A helical minibinder against a Leuconostoc single-stranded DNA-binding protein

The target is a single-stranded DNA-binding protein from Leuconostoc, or possibly one domain of it. Its site is made mostly of beta strands, with adjoining loops, and mixes aromatic, aliphatic, polar and charged side chains.

Target sequence: MNQVQLIGRLTRDVDLRYTQSGKAVATFTLAIDRPFRRDGDERVADFIPVVMWGKTAENITALTLKGHRIAIIGSLQSRSYVDKNDTKHYVIEVNGNEFELLENKKTTPQNETELGLTEDNLPY

The binder has 65 residues and meets this surface with two helices.

Starting binder sequence: SLLDRKRMAIGNEILARMAIANHELKLEAQRKGLSEKELIARIGRAHDILTPEMMRMINEVEAAQ

Predicted complex (target, then binder):
């Protein structure tokens, strides 16, 4: 069994493209705040890249906006790469299967202040 | 199916590029002392992964039957 459930905010609007055969592909990064921060530490969010295909890719693009809080259900992958200094890094990736919009209102970002969102929490 | 496996392989390449870009930006932010807000903005700008070049690669994989 390989399933992960993530809750976070979109760092930008979902990028939706269509292949030549007509298959939808969507990409985005989910910013996930840690539930606890140490005293004096700078904020550390996790930035998890997600890809989705087909109808769910179309649906998430149509129903979400930058800064929206969403849940993702998908499959977890771990990957390594070697940087220009020959240092090995490990990164986490998600193949997205399903999503849920967690905003109380399906409206534009102008409701962010009512929901307690601020400019400091959004990339615009 | 074979097409599903090809799409998974394409998806893995997309994810690899995104994950590396995000991680490099996080390391850069740590080195420069950038705020989380600036890092989020940079990550948002760096998400132009589905460039025309990437879409051509995807289409070539789908066409190679």
């Amino acid at each position: 069994m390989n399933q992960v459930q993530l809750i976070g905010r979109l760092t930008r609007d979902v990028d939706l493209r269509y292949t030549q055969s007509g298959k939808a592909v969507a990409t985005f990064t989910l910013a996930i705040d840690r539930p606890f921060r140490r005293d004096g530490d700078e904020r550390v969010a996790d930035f998890i890249p997600v890809v989705m295909w087909g109808k769910t890719a179309e649906n998430i693009t149509a129903l979400t906006l930058k800064g929206h809080r969403i849940a993702i259900i998908g499959s977890l992958q771990s990957r390594s790469y070697v940087d220009k200094n020959d240092t090995k890094h490990y990164v986490i990736e998600v193949n997205g299967n399903e999503f849920e919009l967690l905003e109380n209102k399906k409206t534009t970002p102008q409701n962010e202040t009512e929901l307690g969102l601020t400019e400091d929490n959004l990339p615009y | 199916s074979l097409l599903d496996r090809k799409r998974m392989a394409i998806g893995n390449e997309i994810l690899a590029r995104m994950a590396i870009a995000n991680h490099e930006l996080k390391l850069e932010a740590q080195r420069k002392g950038l705020s989380e807000k600036e890092l989020i903005a940079r990550i948002g700008r760096a998400h132009d992964i589905l460039t025309p070049e990437m879409m051509r690669m995807i289409n070539e994989v789908e066409a190679a039957q």

All structures and outcomes here are computed predictions, and none has been measured. Each round is compared with the parent sequence, meaning the best design up to that point.

The first round mutates binder isoleucine 20 to arginine and asparagine 59 to aspartate, and predicted binding is weaker. In the parent, Ile20 of the first helix rests against target Tyr81, while Asn59 of the second touches Thr19 and Gln20 and hydrogen bonds to the Gln20 backbone. The variant has no reliable pose, and this round cannot separate the two mutations.

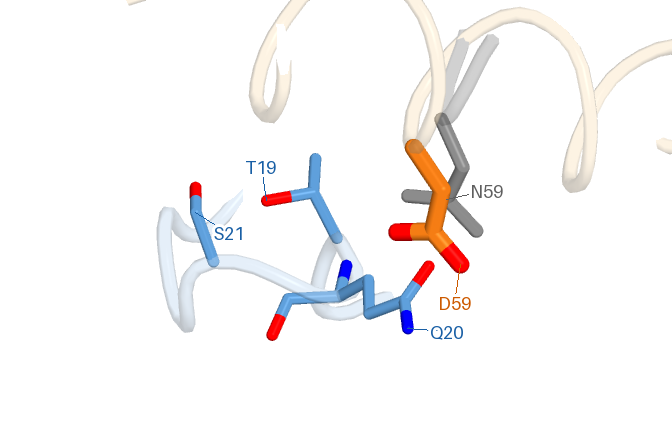
Asparagine 59 to aspartate, laid onto the parent's pose near target Thr19, Gln20 and Ser21, with the old side chain gray, the new one orange and target residues blue. Only one of the repeated predictions is pictured each time, with dashes for its possible hydrogen bonds; the description keeps to bonds found in a majority of the models.

Mutating alanine 41 to methionine makes the modelled interaction much weaker. Ala41, in the binder's second helix, has no consistent contact with the target, and the variant cannot be placed with confidence. A longer side chain may not fit here, but the contacts do not explain the loss.

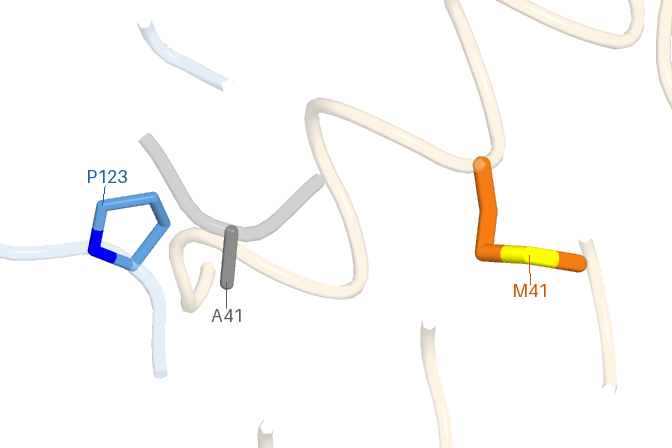
Alanine 41 to methionine, laid onto the parent's pose, with target Pro123.

Asparagine 59 to aspartate, now on its own, lowers predicted affinity and again leaves the pose uncertain. Aspartate is about the same size as asparagine, but it is charged and cannot donate a hydrogen bond from its side chain. The target backbone at Gln20 probably suits the neutral amide better.

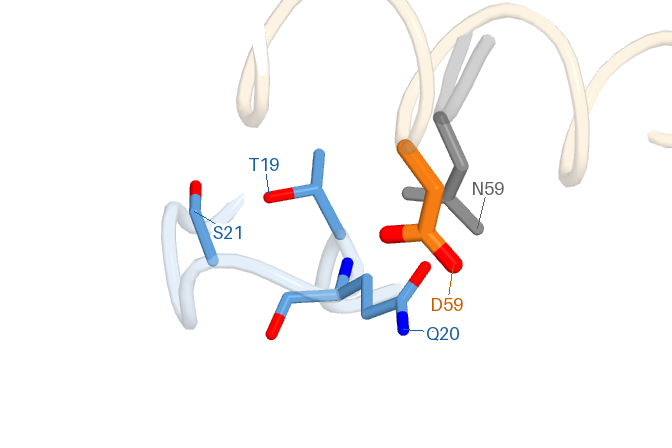
Asparagine 59 to aspartate, superimposed on the parent's pose beside target Thr19, Gln20 and Ser21.

With isoleucine 20 to arginine and histidine 47 to asparagine, the binder is predicted to bind much more tightly. Arg20 still lies against target Tyr81, and arginine is well suited to an aromatic neighbor. His47, in the second helix, touched target Arg12 and Thr29 and hydrogen bonded to Thr11, Arg12 and Thr29; the smaller Asn47 keeps only the bond to Thr29. Elsewhere, binder Arg7 gains a hydrogen bond to target Ser21 and binder Ala19 meets Pro49, while binder Glu36 loses its salt bridge to Arg43. The helices may seat better, though neither mutation can be credited alone. Both enter the parent sequence.

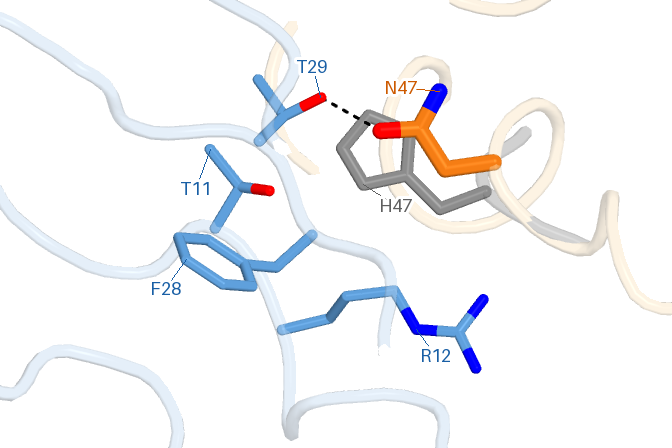
Histidine 47 to asparagine, with target Thr11, Arg12, Phe28 and Thr29.

Glycine 44 to proline is predicted to be very harmful. The backbone of Gly44, in the binder's second helix, hydrogen bonds to target Arg12, and the variant has no dependable pose. Proline adds bulk and lacks the amide hydrogen that a helix needs, so it may distort this close approach.

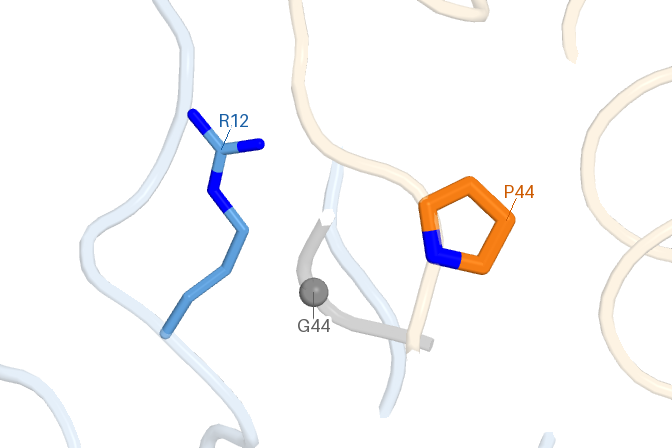
Glycine 44 to proline, laid onto the parent's pose near target Arg12.

The next round mutates arginine 7 to glutamate and lysine 26 to proline, and predicted affinity is far lower. Both lie in the binder's first helix. Arg7 bonds to target Ser21 and leans on Lys23 and Trp53. Lys26, although near the like charge of target Arg34, touches Val44, bonds to the Ala45 backbone and forms a salt bridge with Asp46. No convincing pose remains. Proline could disrupt both these contacts and the helix, but its share of the loss is unknown.

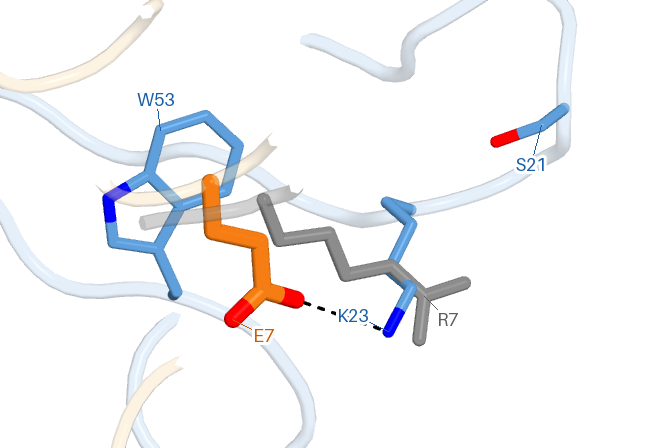
Arginine 7 to glutamate, with target Ser21, Lys23 and Trp53.

When arginine 7 to glutamate is paired with leucine 50 to tyrosine, the modelled interaction gets weaker. Glu7 turns the like-charge encounter with target Lys23 into a salt bridge and still touches Trp53, but gives up the bond to Ser21. Leu50, in the second helix, lay against target Asp15, Arg17 and Thr27, with a backbone hydrogen bond to Arg17; Tyr50 holds no lasting contact. The pose shifts, and binder Met18 leaves Thr27 and Phe28. A new salt bridge evidently need not improve the whole interface.

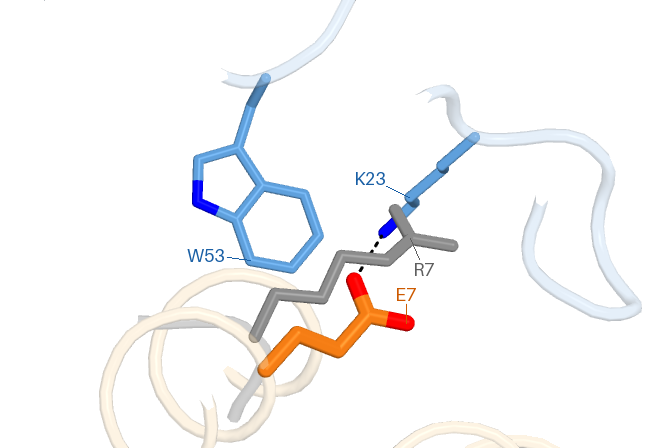
Arginine 7 to glutamate near target Lys23 and Trp53, with the old binder laid onto the new pose.

Isoleucine 14 to valine, together with leucine 39 to methionine, makes predicted binding much weaker. Binder Ile14 only grazes target Thr27, while Leu39 sits against Phe47. Both mutations keep a hydrophobic side chain, yet the variant has no trustworthy pose. Exact shape may matter, at the interface or between the helices, but the cause is unresolved.

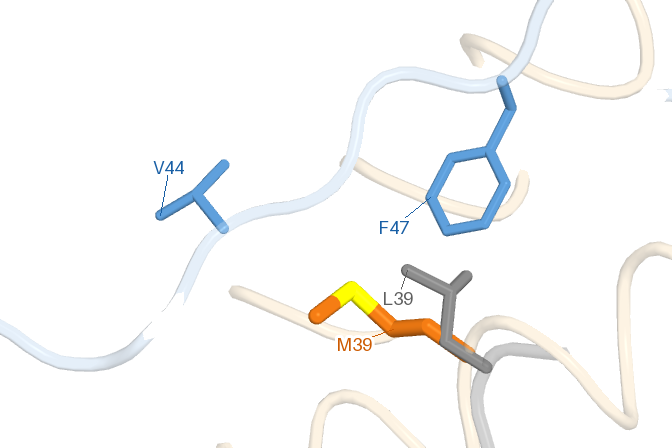
Leucine 39 to methionine, with target Val44 and Phe47.

A variant with arginine 7 to leucine and methionine 18 to phenylalanine is predicted to bind more weakly. Leu7 keeps contact with target Lys23 but loses Ser21 and Trp53. Phe18, in the first helix, touches target Thr27 and Pro49 as methionine did, but no longer Phe28. Binder Asn22 also trades its hydrogen bond to Thr29 for one to the Phe47 backbone. Either the lost polar group or the more rigid ring could be responsible.

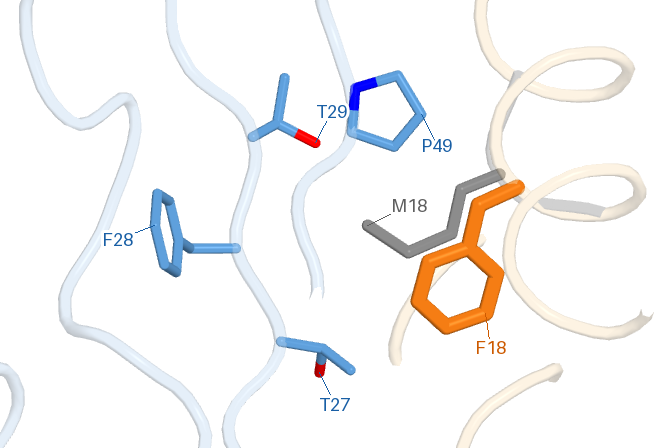
Methionine 18 to phenylalanine, with target Thr27, Phe28, Thr29 and Pro49.

Mutating arginine 7 to glutamine leaves predicted affinity about the same. Gln7 stays against target Trp53 and lets go of Ser21 and Lys23. Relief from the repulsion with Lys23 may offset the lost contacts, and a positive charge seems dispensable here. The parent keeps Arg7.

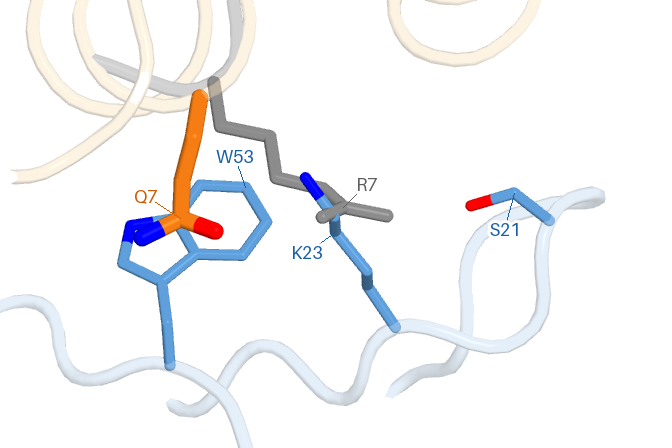
Arginine 7 to glutamine, with target Ser21, Lys23 and Trp53.

With glutamate 62 to serine, the modelled interaction gets far weaker. Glu62, near the end of the second helix, hydrogen bonds to target Thr19 and Ser21. Ser62 makes no stable contact, and binder Arg7 loses its own bond to Ser21. Serine is probably too short to replace a carboxylate that reaches these hydroxyl groups.

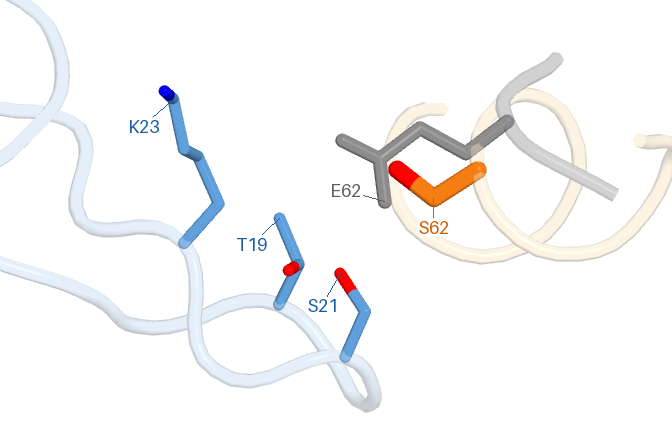
Glutamate 62 to serine, with target Thr19, Ser21 and Lys23.

Changing proline 52 to asparagine raises predicted affinity. Pro52, in the second helix, had no regular partner on the target, whereas Asn52 hydrogen bonds to Arg17. Binder Asp4 also gains a salt bridge to target Lys23, and binder Asn12 and Asn22 bond to Asn95 and the Phe47 backbone, although contacts with Phe28, Ala45 and Glu93 are lost. The new amide plausibly helps, and removing proline may also relax the helix. Asn52 joins the parent sequence.

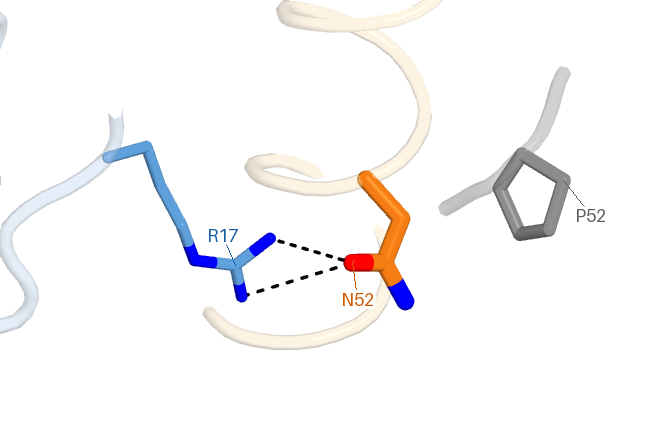
Proline 52 to asparagine near target Arg17, with the old binder laid onto the new pose.

For isoleucine 58 to glutamine, predicted binding is much weaker. Ile58, in the second helix, nestles against target Thr19 and Trp53, but Gln58 keeps neither contact. The pose moves, breaking the bonds from binder Asp4 to Lys23 and from binder Gly44 to Arg12. This patch appears to need a nonpolar side chain.

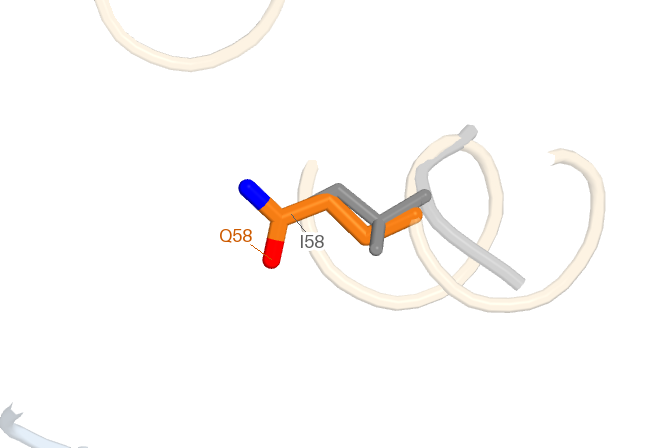
Isoleucine 58 to glutamine, with the old binder laid onto the new pose and no target residue near enough to draw.

Arginine 7 to asparagine is predicted to be harmful. Asn7 retains target Trp53 but loses Ser21 and Lys23, and binder Asn12 loses its bond to Asn95. Glutamine had the same contact at position 7 without a penalty, so the local contacts do not explain the difference. Asparagine's shorter reach or lower helix propensity may matter, though the parent has also changed since then.

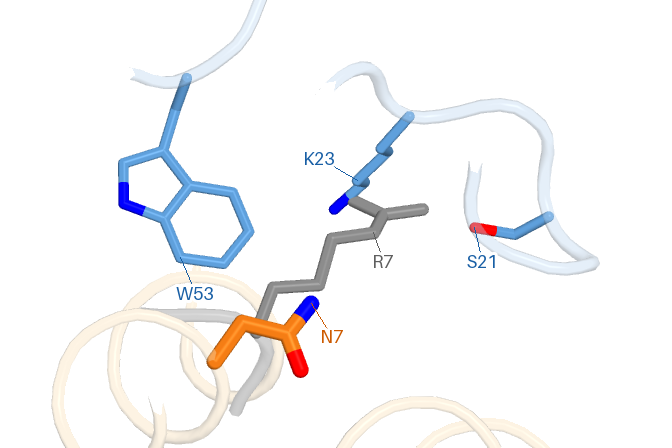
Arginine 7 to asparagine, with target Ser21, Lys23 and Trp53.

After alanine 19 to proline, the binder is predicted to bind far more weakly. Ala19 fits against target Pro49 and Val91, while Pro19 touches only Pro49. Hydrogen bonds from binder Asn12 to Asn95 and from binder Thr51 to Thr27 also disappear. Proline probably distorts the middle of the first helix, which would account for effects so far away.

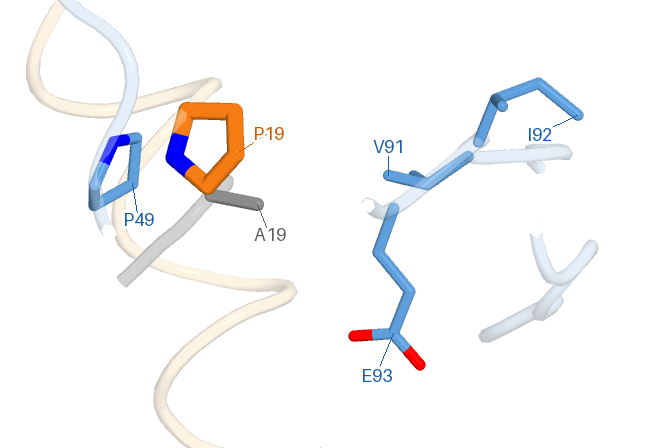
Alanine 19 to proline, with target Pro49, Val91, Ile92 and Glu93.

Methionine 55 to asparagine gives much lower predicted affinity. Met55, in the second helix, spreads across target Arg17, Thr19 and Val25, and the variant finds no reliable pose. A short polar amide is unlikely to cover the nonpolar parts of these residues as methionine does.

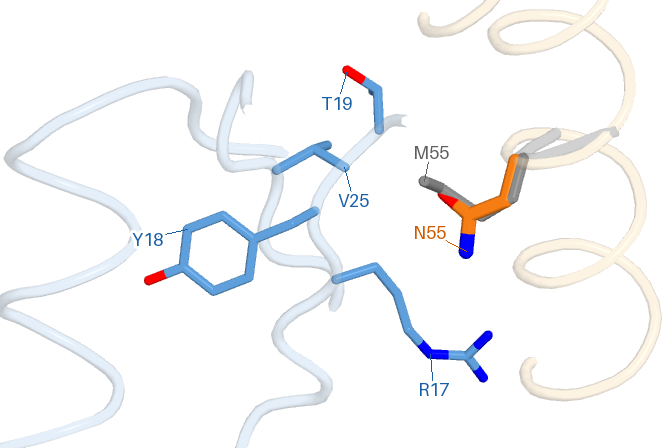
Methionine 55 to asparagine, laid onto the parent's pose near target Arg17, Tyr18, Thr19 and Val25.

The best design overall carries isoleucine 20 to arginine, histidine 47 to asparagine and proline 52 to asparagine. It is predicted to bind much more tightly than the starting binder, and its interface is modelled with confidence.

Final binder sequence: SLLDRKRMAIGNEILARMARANHELKLEAQRKGLSEKELIARIGRANDILTNEMMRMINEVEAAQ

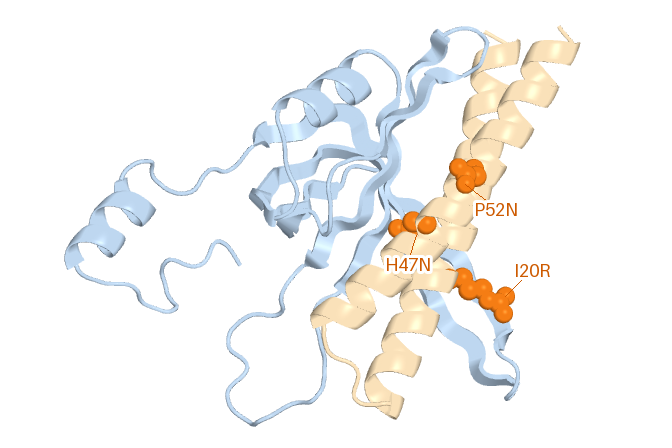
The final complex, with the target pale blue, the binder pale orange and the side chains that differ from the start as orange spheres.

The predictions favor a second helix that combines nonpolar packing with well-placed hydrogen bonds. Binder Met55 and Ile58 cover the patch formed by target Arg17, Thr19, Val25 and Trp53. Around them, the preferred side chains are an amide at 52 for Arg17, a neutral amide at 59 for the Gln20 backbone, and a long carboxylate at 62 for Thr19 and Ser21. Asn47, facing target Thr29, and Arg20, facing Tyr81, are supported as a pair.

On the first helix, the models favor a small Ala19 against target Pro49 and Val91, and a long polar residue, arginine or glutamine, at 7 beside Trp53. Binder Leu15 on the strands around Val51, His23 and Glu24 at Tyr81, Lys26 at Asp46, and Leu39, Ile40 and Ile43 at Phe47 complete the main contacts, though none was tested alone. The predictions argue against proline at 19 or 44, methionine at 41, polar amides at 55 or 58, aspartate at 59, and short polar side chains at 7 or 62.